# Shaping a minibinder for a UXT homolog

The target, from protein UXT homolog isoform X1 of Gordionus sp. m RMFG-2023: MDQKSVIQYEYFINDKLKSNLKKLNEAREKINGKIENYVQTKDMIQTLQANDMKEIKIRTDIGCNFYMKAKIKNAEYIYIDIGLGLFAQMKLNEAASFIDKKVKLLDDRVEVINQDMCKVSALIRLYLNVMEPIVTALSI

The starting design, a 72-residue minibinder: SVLGHIDEALDILRDAGMEGEPETRRLMSSLRRIRRAVLADDNPDPAESERRFKREMRDNLIDFFAAVPRSQ

In silico complex, binder last:
Amino acid sequence: MDQKSVIQYEYFINDKLKSNLKKLNEAREKINGKIENYVQTKDMIQTLQANDMKEIKIRTDIGCNFYMKAKIKNAEYIYIDIGLGLFAQMKLNEAASFIDKKVKLLDDRVEVINQDMCKVSALIRLYLNVMEPIVTALSI
Amino acid sequence: SVLGHIDEALDILRDAGMEGEPETRRLMSSLRRIRRAVLADDNPDPAESERRFKREMRDNLIDFFAAVPRSQ
Repeated sequence: MDQKSVIQYEYFINDKLKSNLKKLNEAREKINGKIENYVQTKDMIQTLQANDMKEIKIRTDIGCNFYMKAKIKNAEYIYIDIGLGLFAQMKLNEAASFIDKKVKLLDDRVEVINQDMCKVSALIRLYLNVMEPIVTALSI
Repeated sequence: SVLGHIDEALDILRDAGMEGEPETRRLMSSLRRIRRAVLADDNPDPAESERRFKREMRDNLIDFFAAVPRSQ
């Protein structure tokens, strides 16, 4: 029985598979943060569209990818982060539609990451909880 | 039991959708052969056949995990 081979695969699991899973999770969390920011921006747009006609403070702490022209009681436009550090001025209904499309694309990217994480998690489970008993039982 | 662990391993590989990879297919083939041997009432072939079979399984397992880099 070659115990050196078993030790090598345990070390591989710790260095490669768990590191890969962590990186995938970090990428997913970044995308989820962008989605949450867009969802919050859309919520504010919907409030404005309901003709709530209140002055809107610009909040530096909300993390949204938009800016409001706060001097106007009737906010008609918003700046939306369209990627690459660029912002586009849009009417409120145009911004809501853009956000819906952008969130769909981001959701699709999250799903690809979820599928990859599922595969990596399955590999970790396969090695740690299944293959070691088989190797031991068969004296491989 | 060994049969239970083999069946779980095959299920994990199938459910993860990894059957397109050559190393995965070889590992699954080895697991299925072991499962058949364990299920049979007859003793397996002579000791040399058994040793060859175990070496093949170990080699396929090593190849499978060697082919799984993700973050390099």

The site is helical and largely hydrophobic. Binder helix 1 starts out along target A122, L126, V130 and I134, while helix 3 reaches target Y9, I13, L123, Y127 and M131. Every structure and effect described here is computed rather than measured.

Each trial changes the current lead, the best design so far. Residues belong to the binder unless marked as the target's.

## Helix 1 and the adjoining loop

Trial 1. What does H5L+A16Y+M18F do to the starting design?

Prediction: It ranks far better and becomes the current lead. L5 keeps the histidine's contacts with target P133 and I134 but is less polar. Y16 lies against target C118, K119 and A122, where alanine hardly reached, and F18 adds target K119 while keeping target L123. Burying more nonpolar surface probably helps, though the changes share the credit.

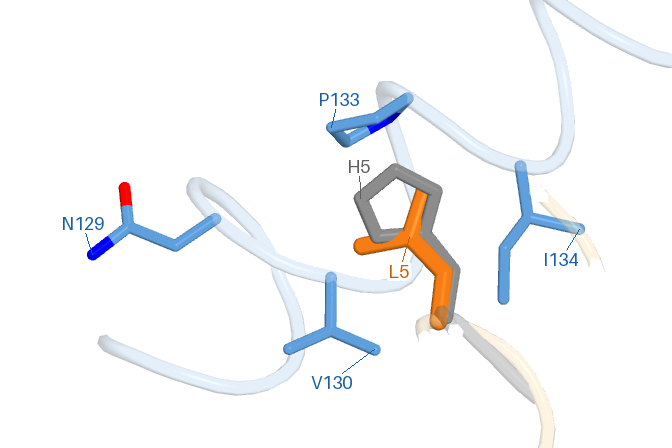
H5L beside target N129, V130, P133 and I134, with the old side chain gray, the new one orange and target residues blue. Only one of the repeated predictions is pictured each time, with dashes for its possible hydrogen bonds; the text goes by what most predictions agree on, which may be fewer bonds.

Trial 2. How does I6M+E8I+Y16V compare?

Prediction: It ranks about the same, so the current lead stays. I8 gives up a salt bridge to target R125, V16 keeps only target A122, and M6 has no lasting contact. The binder shifts, bringing A9 to target V130 and R51 and R55 to target L138, which may offset the losses.

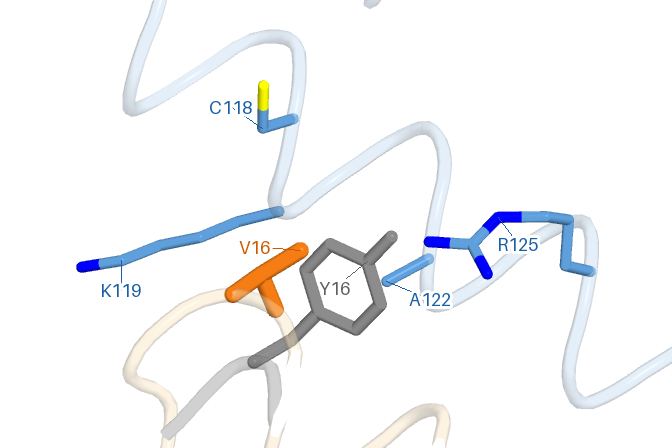
Y16V with target C118, K119, A122 and R125.

Trial 3. What follows from E8D+I12V+L13F+R58L?

Prediction: Predicted binding is far weaker, and the binder cannot be placed reliably. In the current lead, E8 and I12 meet target R125, L13 meets target L126, and R58 meets target I140. Shortening two side chains while enlarging a neighbour may spoil the fit of helix 1.

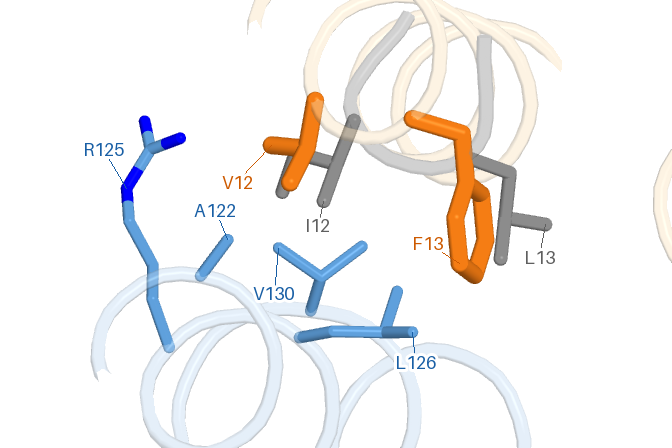
I12V+L13F laid onto the earlier pose, near target A122, R125, L126 and V130.

Trial 4. Where does L5Y+L13K+I34V land?

Prediction: It ranks far worse, with no dependable pose. Tyrosine may be too bulky for L5's place against target P133 and I134, and lysine brings charge to where L13 touched target L126. I34 had only grazed the target.

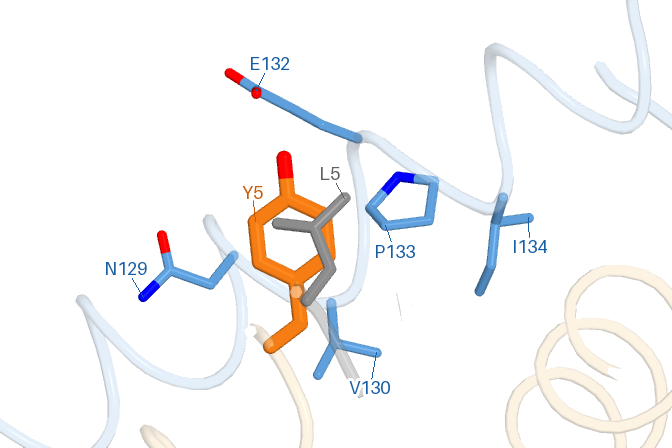
L5Y among target N129, V130, E132, P133 and I134.

## The surface around target L123, L126 and V130

Trial 5. What would you expect of L5K+K54R+F64L?

Prediction: The set is predicted to be strongly deleterious. K5 loses target P133 and I134, and L64 loses target L123 and L126. The binder moves, and the hydrogen bond from position 54 passes from the backbone of target L138 to that of target V130. New polar contacts, including a salt bridge from R58 to target E10, apparently cannot replace the lost hydrophobic packing.

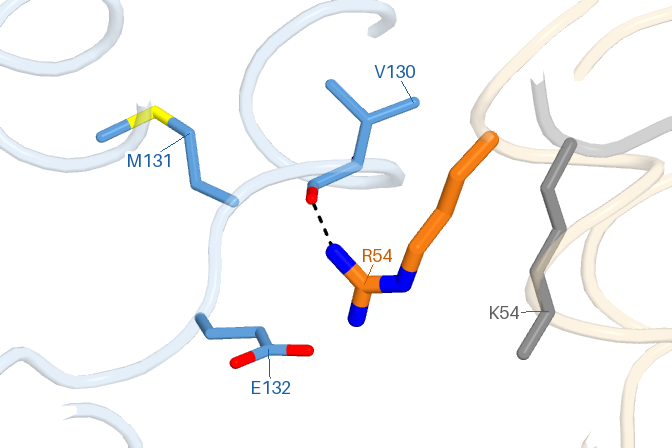
K54R near target V130, M131 and E132, with the old binder laid onto the new pose.

Trial 6. And E8D+I12F+F18L?

Prediction: This design ranks far worse, and its placement is uncertain. Aspartate may fall short of E8's salt bridge to target R125, F12 may crowd target A122 and L126, and L18 offers no ring to target K119 and L123.

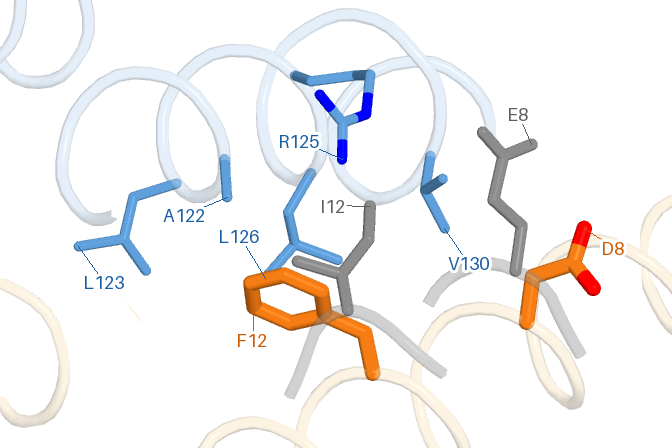
I12F+E8D with target A122, L123, R125, L126 and V130.

Trial 7. How does A9V+F18Y+F65S fare?

Prediction: Predicted binding is much weaker, and no clear pose emerges. Serine is unlikely to cover target I13 and Y127 as F65 did. Extra bulk at position 9, close to target V130, or a hydroxyl on the loop's ring could also contribute.

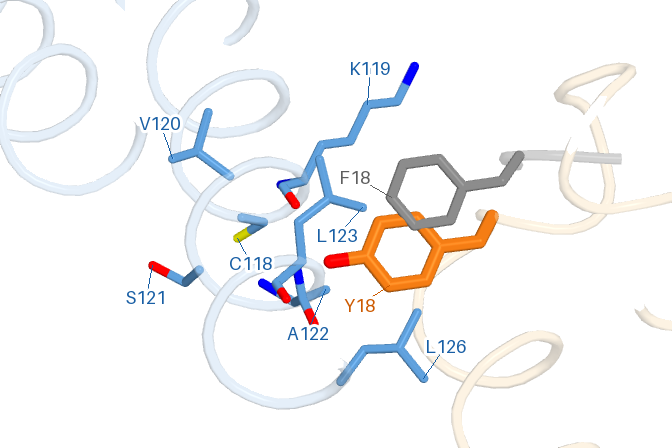
F18Y laid onto the earlier pose, near target K119, A122, L123 and L126.

## The ends and middle of helix 3

Trial 8. What comes of E21D+R51E+K54Q+P69L?

Prediction: It ranks better and becomes the current lead. Where proline only brushed target K16, L69 rests against target F12, I13 and K16, and leucine also suits a helix better. Q54 stays on target L138 without the lysine's hydrogen bond, E51 just reaches that residue, and D21 has no steady partner. L69 is a plausible source of the gain, but it is not tested alone and the pose also shifts.

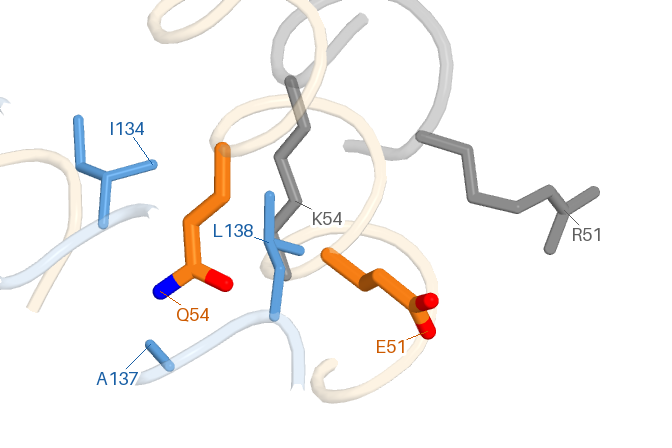
K54Q+R51E near target I134, A137 and L138, with the old binder laid onto the new pose.

Trial 9. What is the effect of Y16Q+F18H+L61I+F65D?

Prediction: It is predicted to be highly deleterious, leaving the pose unresolved. In the current lead, F65 sits among target I13, L123, L126, Y127 and M131, a nonpolar pocket where aspartate is probably costly to bury. Q16 and H18 also offer less hydrophobic surface near target A122.

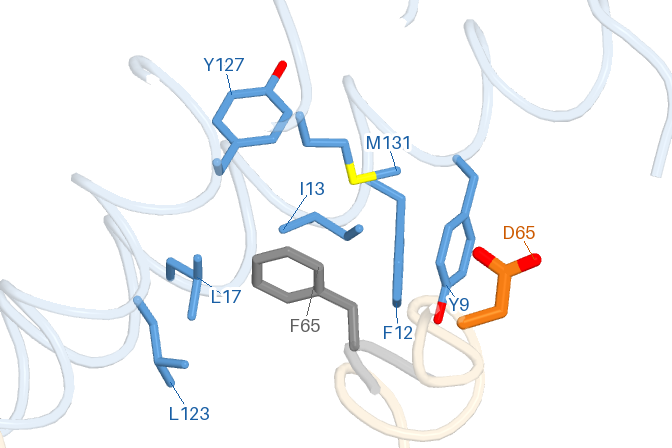
F65D laid onto the earlier pose, among target I13, L123, Y127 and M131.

Trial 10. What about F18T+F64I+F65E?

Prediction: It ranks far worse and finds no reliable position. All the replaced rings touched target L123, so the changes probably strip that patch of its cover while pointing a charge into the pocket beside it.

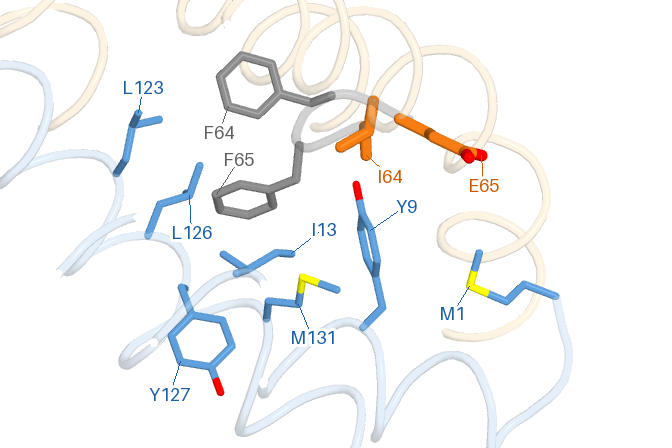
F65E+F64I laid onto the earlier pose, near target I13, L123, L126, Y127 and M131.

## The contact face of helix 1

Trial 11. How does the design respond to E8L+A9F+Y16E?

Prediction: Predicted binding is far weaker, with the pose in doubt. A9 already touches target V130, so a ring there may not fit. Glutamate also replaces a tyrosine that lay on target A122 and hydrogen-bonded to target R125.

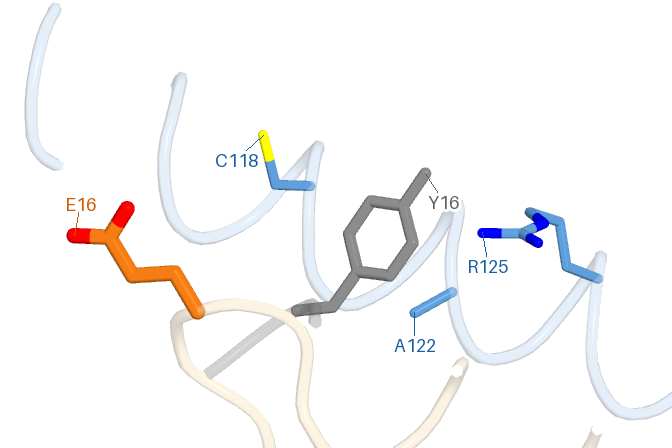
Y16E laid onto the earlier pose, beside target C118, A122 and R125.

Trial 12. Where would you place E8S+I12D+R55F?

Prediction: The changes are predicted to be neutral and are not kept. D12 loses the isoleucine's contacts with target A122, R125 and L126, S8 only skims target V130, and F55 meets target L138 as arginine did. The contacts do not explain why this costs so little, but I12 appears dispensable in this combination.

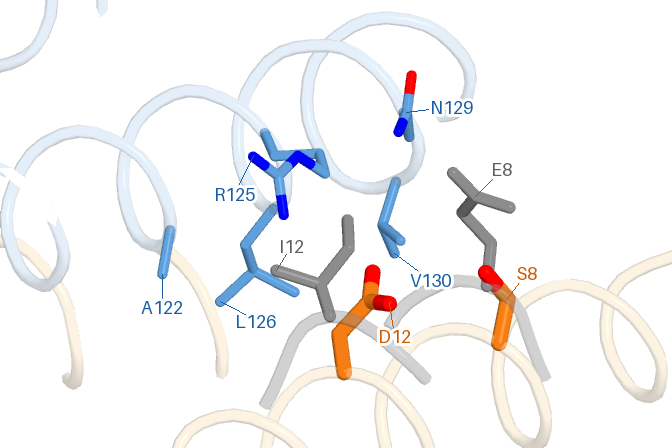
I12D+E8S with target A122, R125, L126, N129 and V130.

## Helix 3 and its neighbours

Trial 13. What does Q54Y+I62Y+F64V bring?

Prediction: It ranks worse. Y54 spreads from target L138 onto target M131, I134, V135 and I140, and Y62 trades target M1, V6 and M131 for target Y9 and F12. Meanwhile V64 hardly reaches target L123, and both it and F65 lose target L126. Gains at the edges seem not to repay losses at the centre.

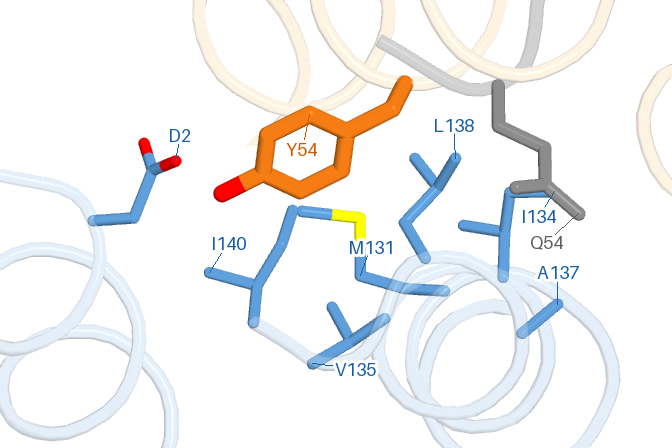
Q54Y with target M131, I134, V135, L138 and I140.

Trial 14. How does L5R+I12Q+F65W rank?

Prediction: It ranks far worse, without a trustworthy pose. Arginine puts charge where L5 met target V130 and I134, and tryptophan may overfill F65's pocket. Q12 is a less obvious suspect, since aspartate was tolerated there.

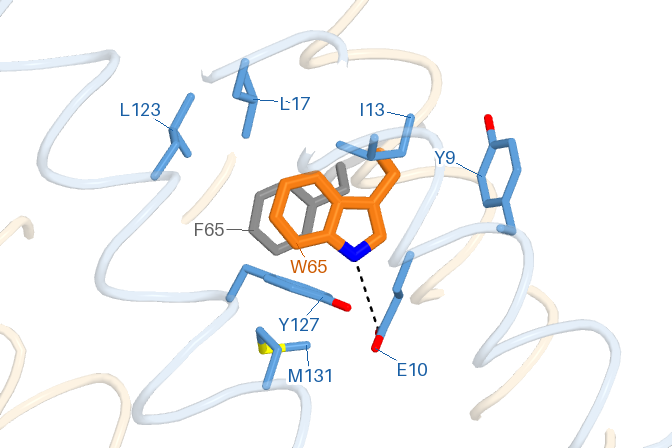
F65W among target Y9, I13, L17, L123, Y127 and M131.

Trial 15. What happens with L61I+I62L+F64W?

Prediction: Predicted binding is weaker. I61 and W64 keep their predecessors' partners, and L62 exchanges target M1 for target Y9. Elsewhere, L5 loses target V130, F65 loses target M131 and L69 loses target K16. All the new side chains are hydrophobic, which suggests that shape matters too.

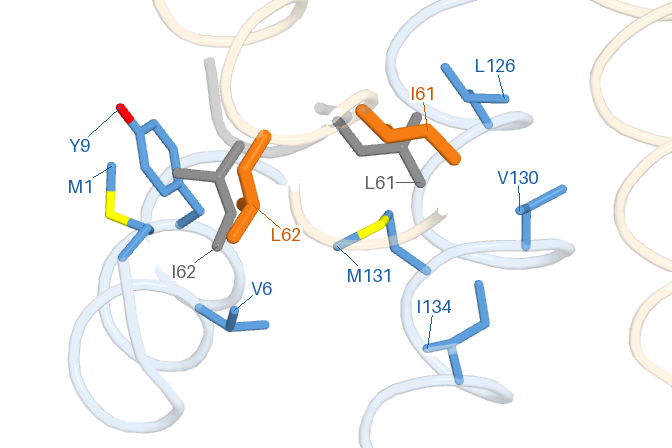
I62L+L61I with target M1, V6, Y9, L126 and M131.

Trial 16. And I12M+L13I+F64L?

Prediction: The combination is predicted to be strongly deleterious, and no pose is convincing. I12, F64 and, marginally, L13 all touched target L126. Reshaping them together may undo the fit around it.

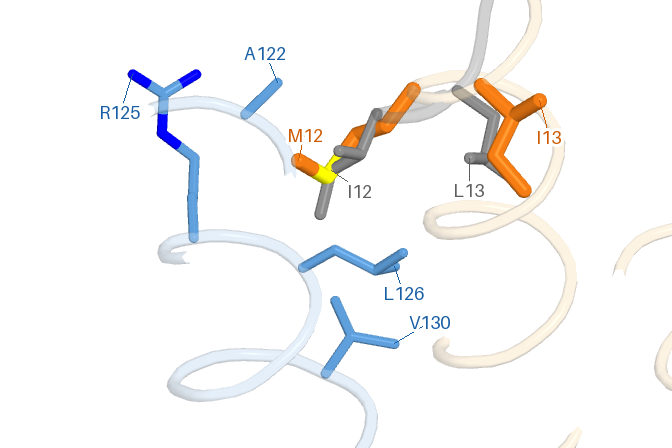
I12M+L13I with target A122, R125, L126 and V130.

Trial 17. What do you make of I12Y+Q54M+L61F+V68D?

Prediction: It ranks far worse, and where it sits is unclear. Rings at positions 12 and 61 may crowd target L126, which both original residues touched, while D68 brings charge near target L123. The effect of M54, at a position facing target L138, cannot be separated out.

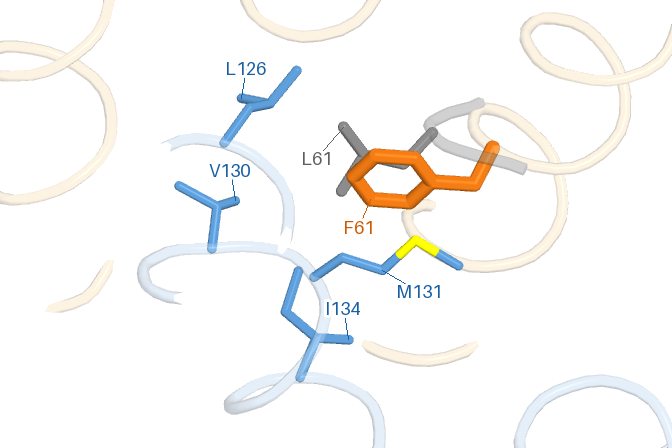
L61F laid onto the earlier pose, near target L126, V130, M131 and I134.

Trial 18. How does E8P+L39R+A66L turn out?

Prediction: Predicted binding is stronger, and this becomes the current lead. A66 made a backbone hydrogen bond to target Y9, whereas L66 lays a side chain against the aromatic target residues Y9 and F12. P8 gives up target V130, R39 has no steady contact, and R58 and D59 now engage target M1. Added hydrophobic cover from L66 is a likely contributor, though no trial isolates it.

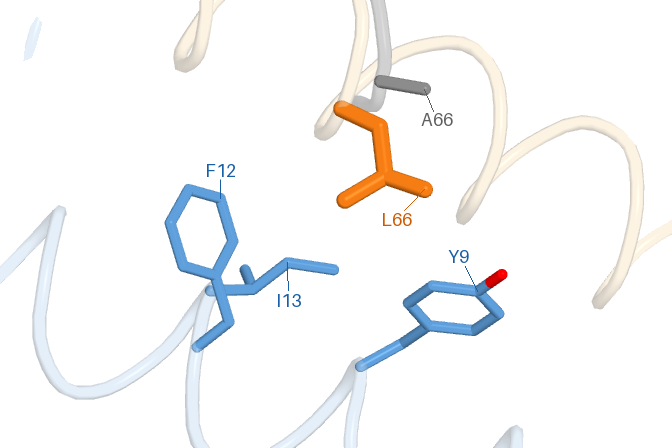
A66L beside target Y9, F12 and I13.

## The whole interface

The best design is that of trial 18, which ranks far better than the start. It carries H5L+A16Y+M18F, E21D+R51E+K54Q+P69L and E8P+L39R+A66L.

Its sequence: SVLGLIDPALDILRDYGFEGDPETRRLMSSLRRIRRAVRADDNPDPAESEERFQREMRDNLIDFFLAVLRSQ

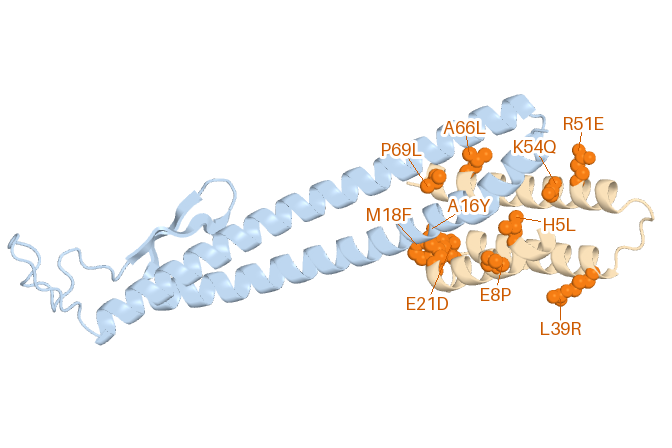
The final complex, with the target pale blue, the binder pale orange and side chains that differ from the start as orange spheres.

So what does this target want? Changes always come in groups here, so each preference is an inference. The predictions favor a closely fitted hydrophobic centre on helix 3, with L61, F64 and F65 covering target L123, L126, Y127 and M131, and I62 reaching target V6 and Y9. They also favor leucines at 66 and 69, extending that surface along the target helix from Y9 to L17. At the other end, Q54, R55 and R58 meet target L138.

Alongside, the predictions favor leucine at 5 against target I134, a small residue at 9, and Y16 and F18 near target K119, although valine at 16 is tolerated in one combination. Position 8 needs no salt bridge, and position 12 gives mixed evidence.

They disfavor charged or small polar residues in place of L5, F18 or F65, and larger rings at 5, 61, 64 or 65. Even conservative swaps deserve caution, since every set that replaces L5, F18, L61, F64 or F65 ranks below the design it comes from.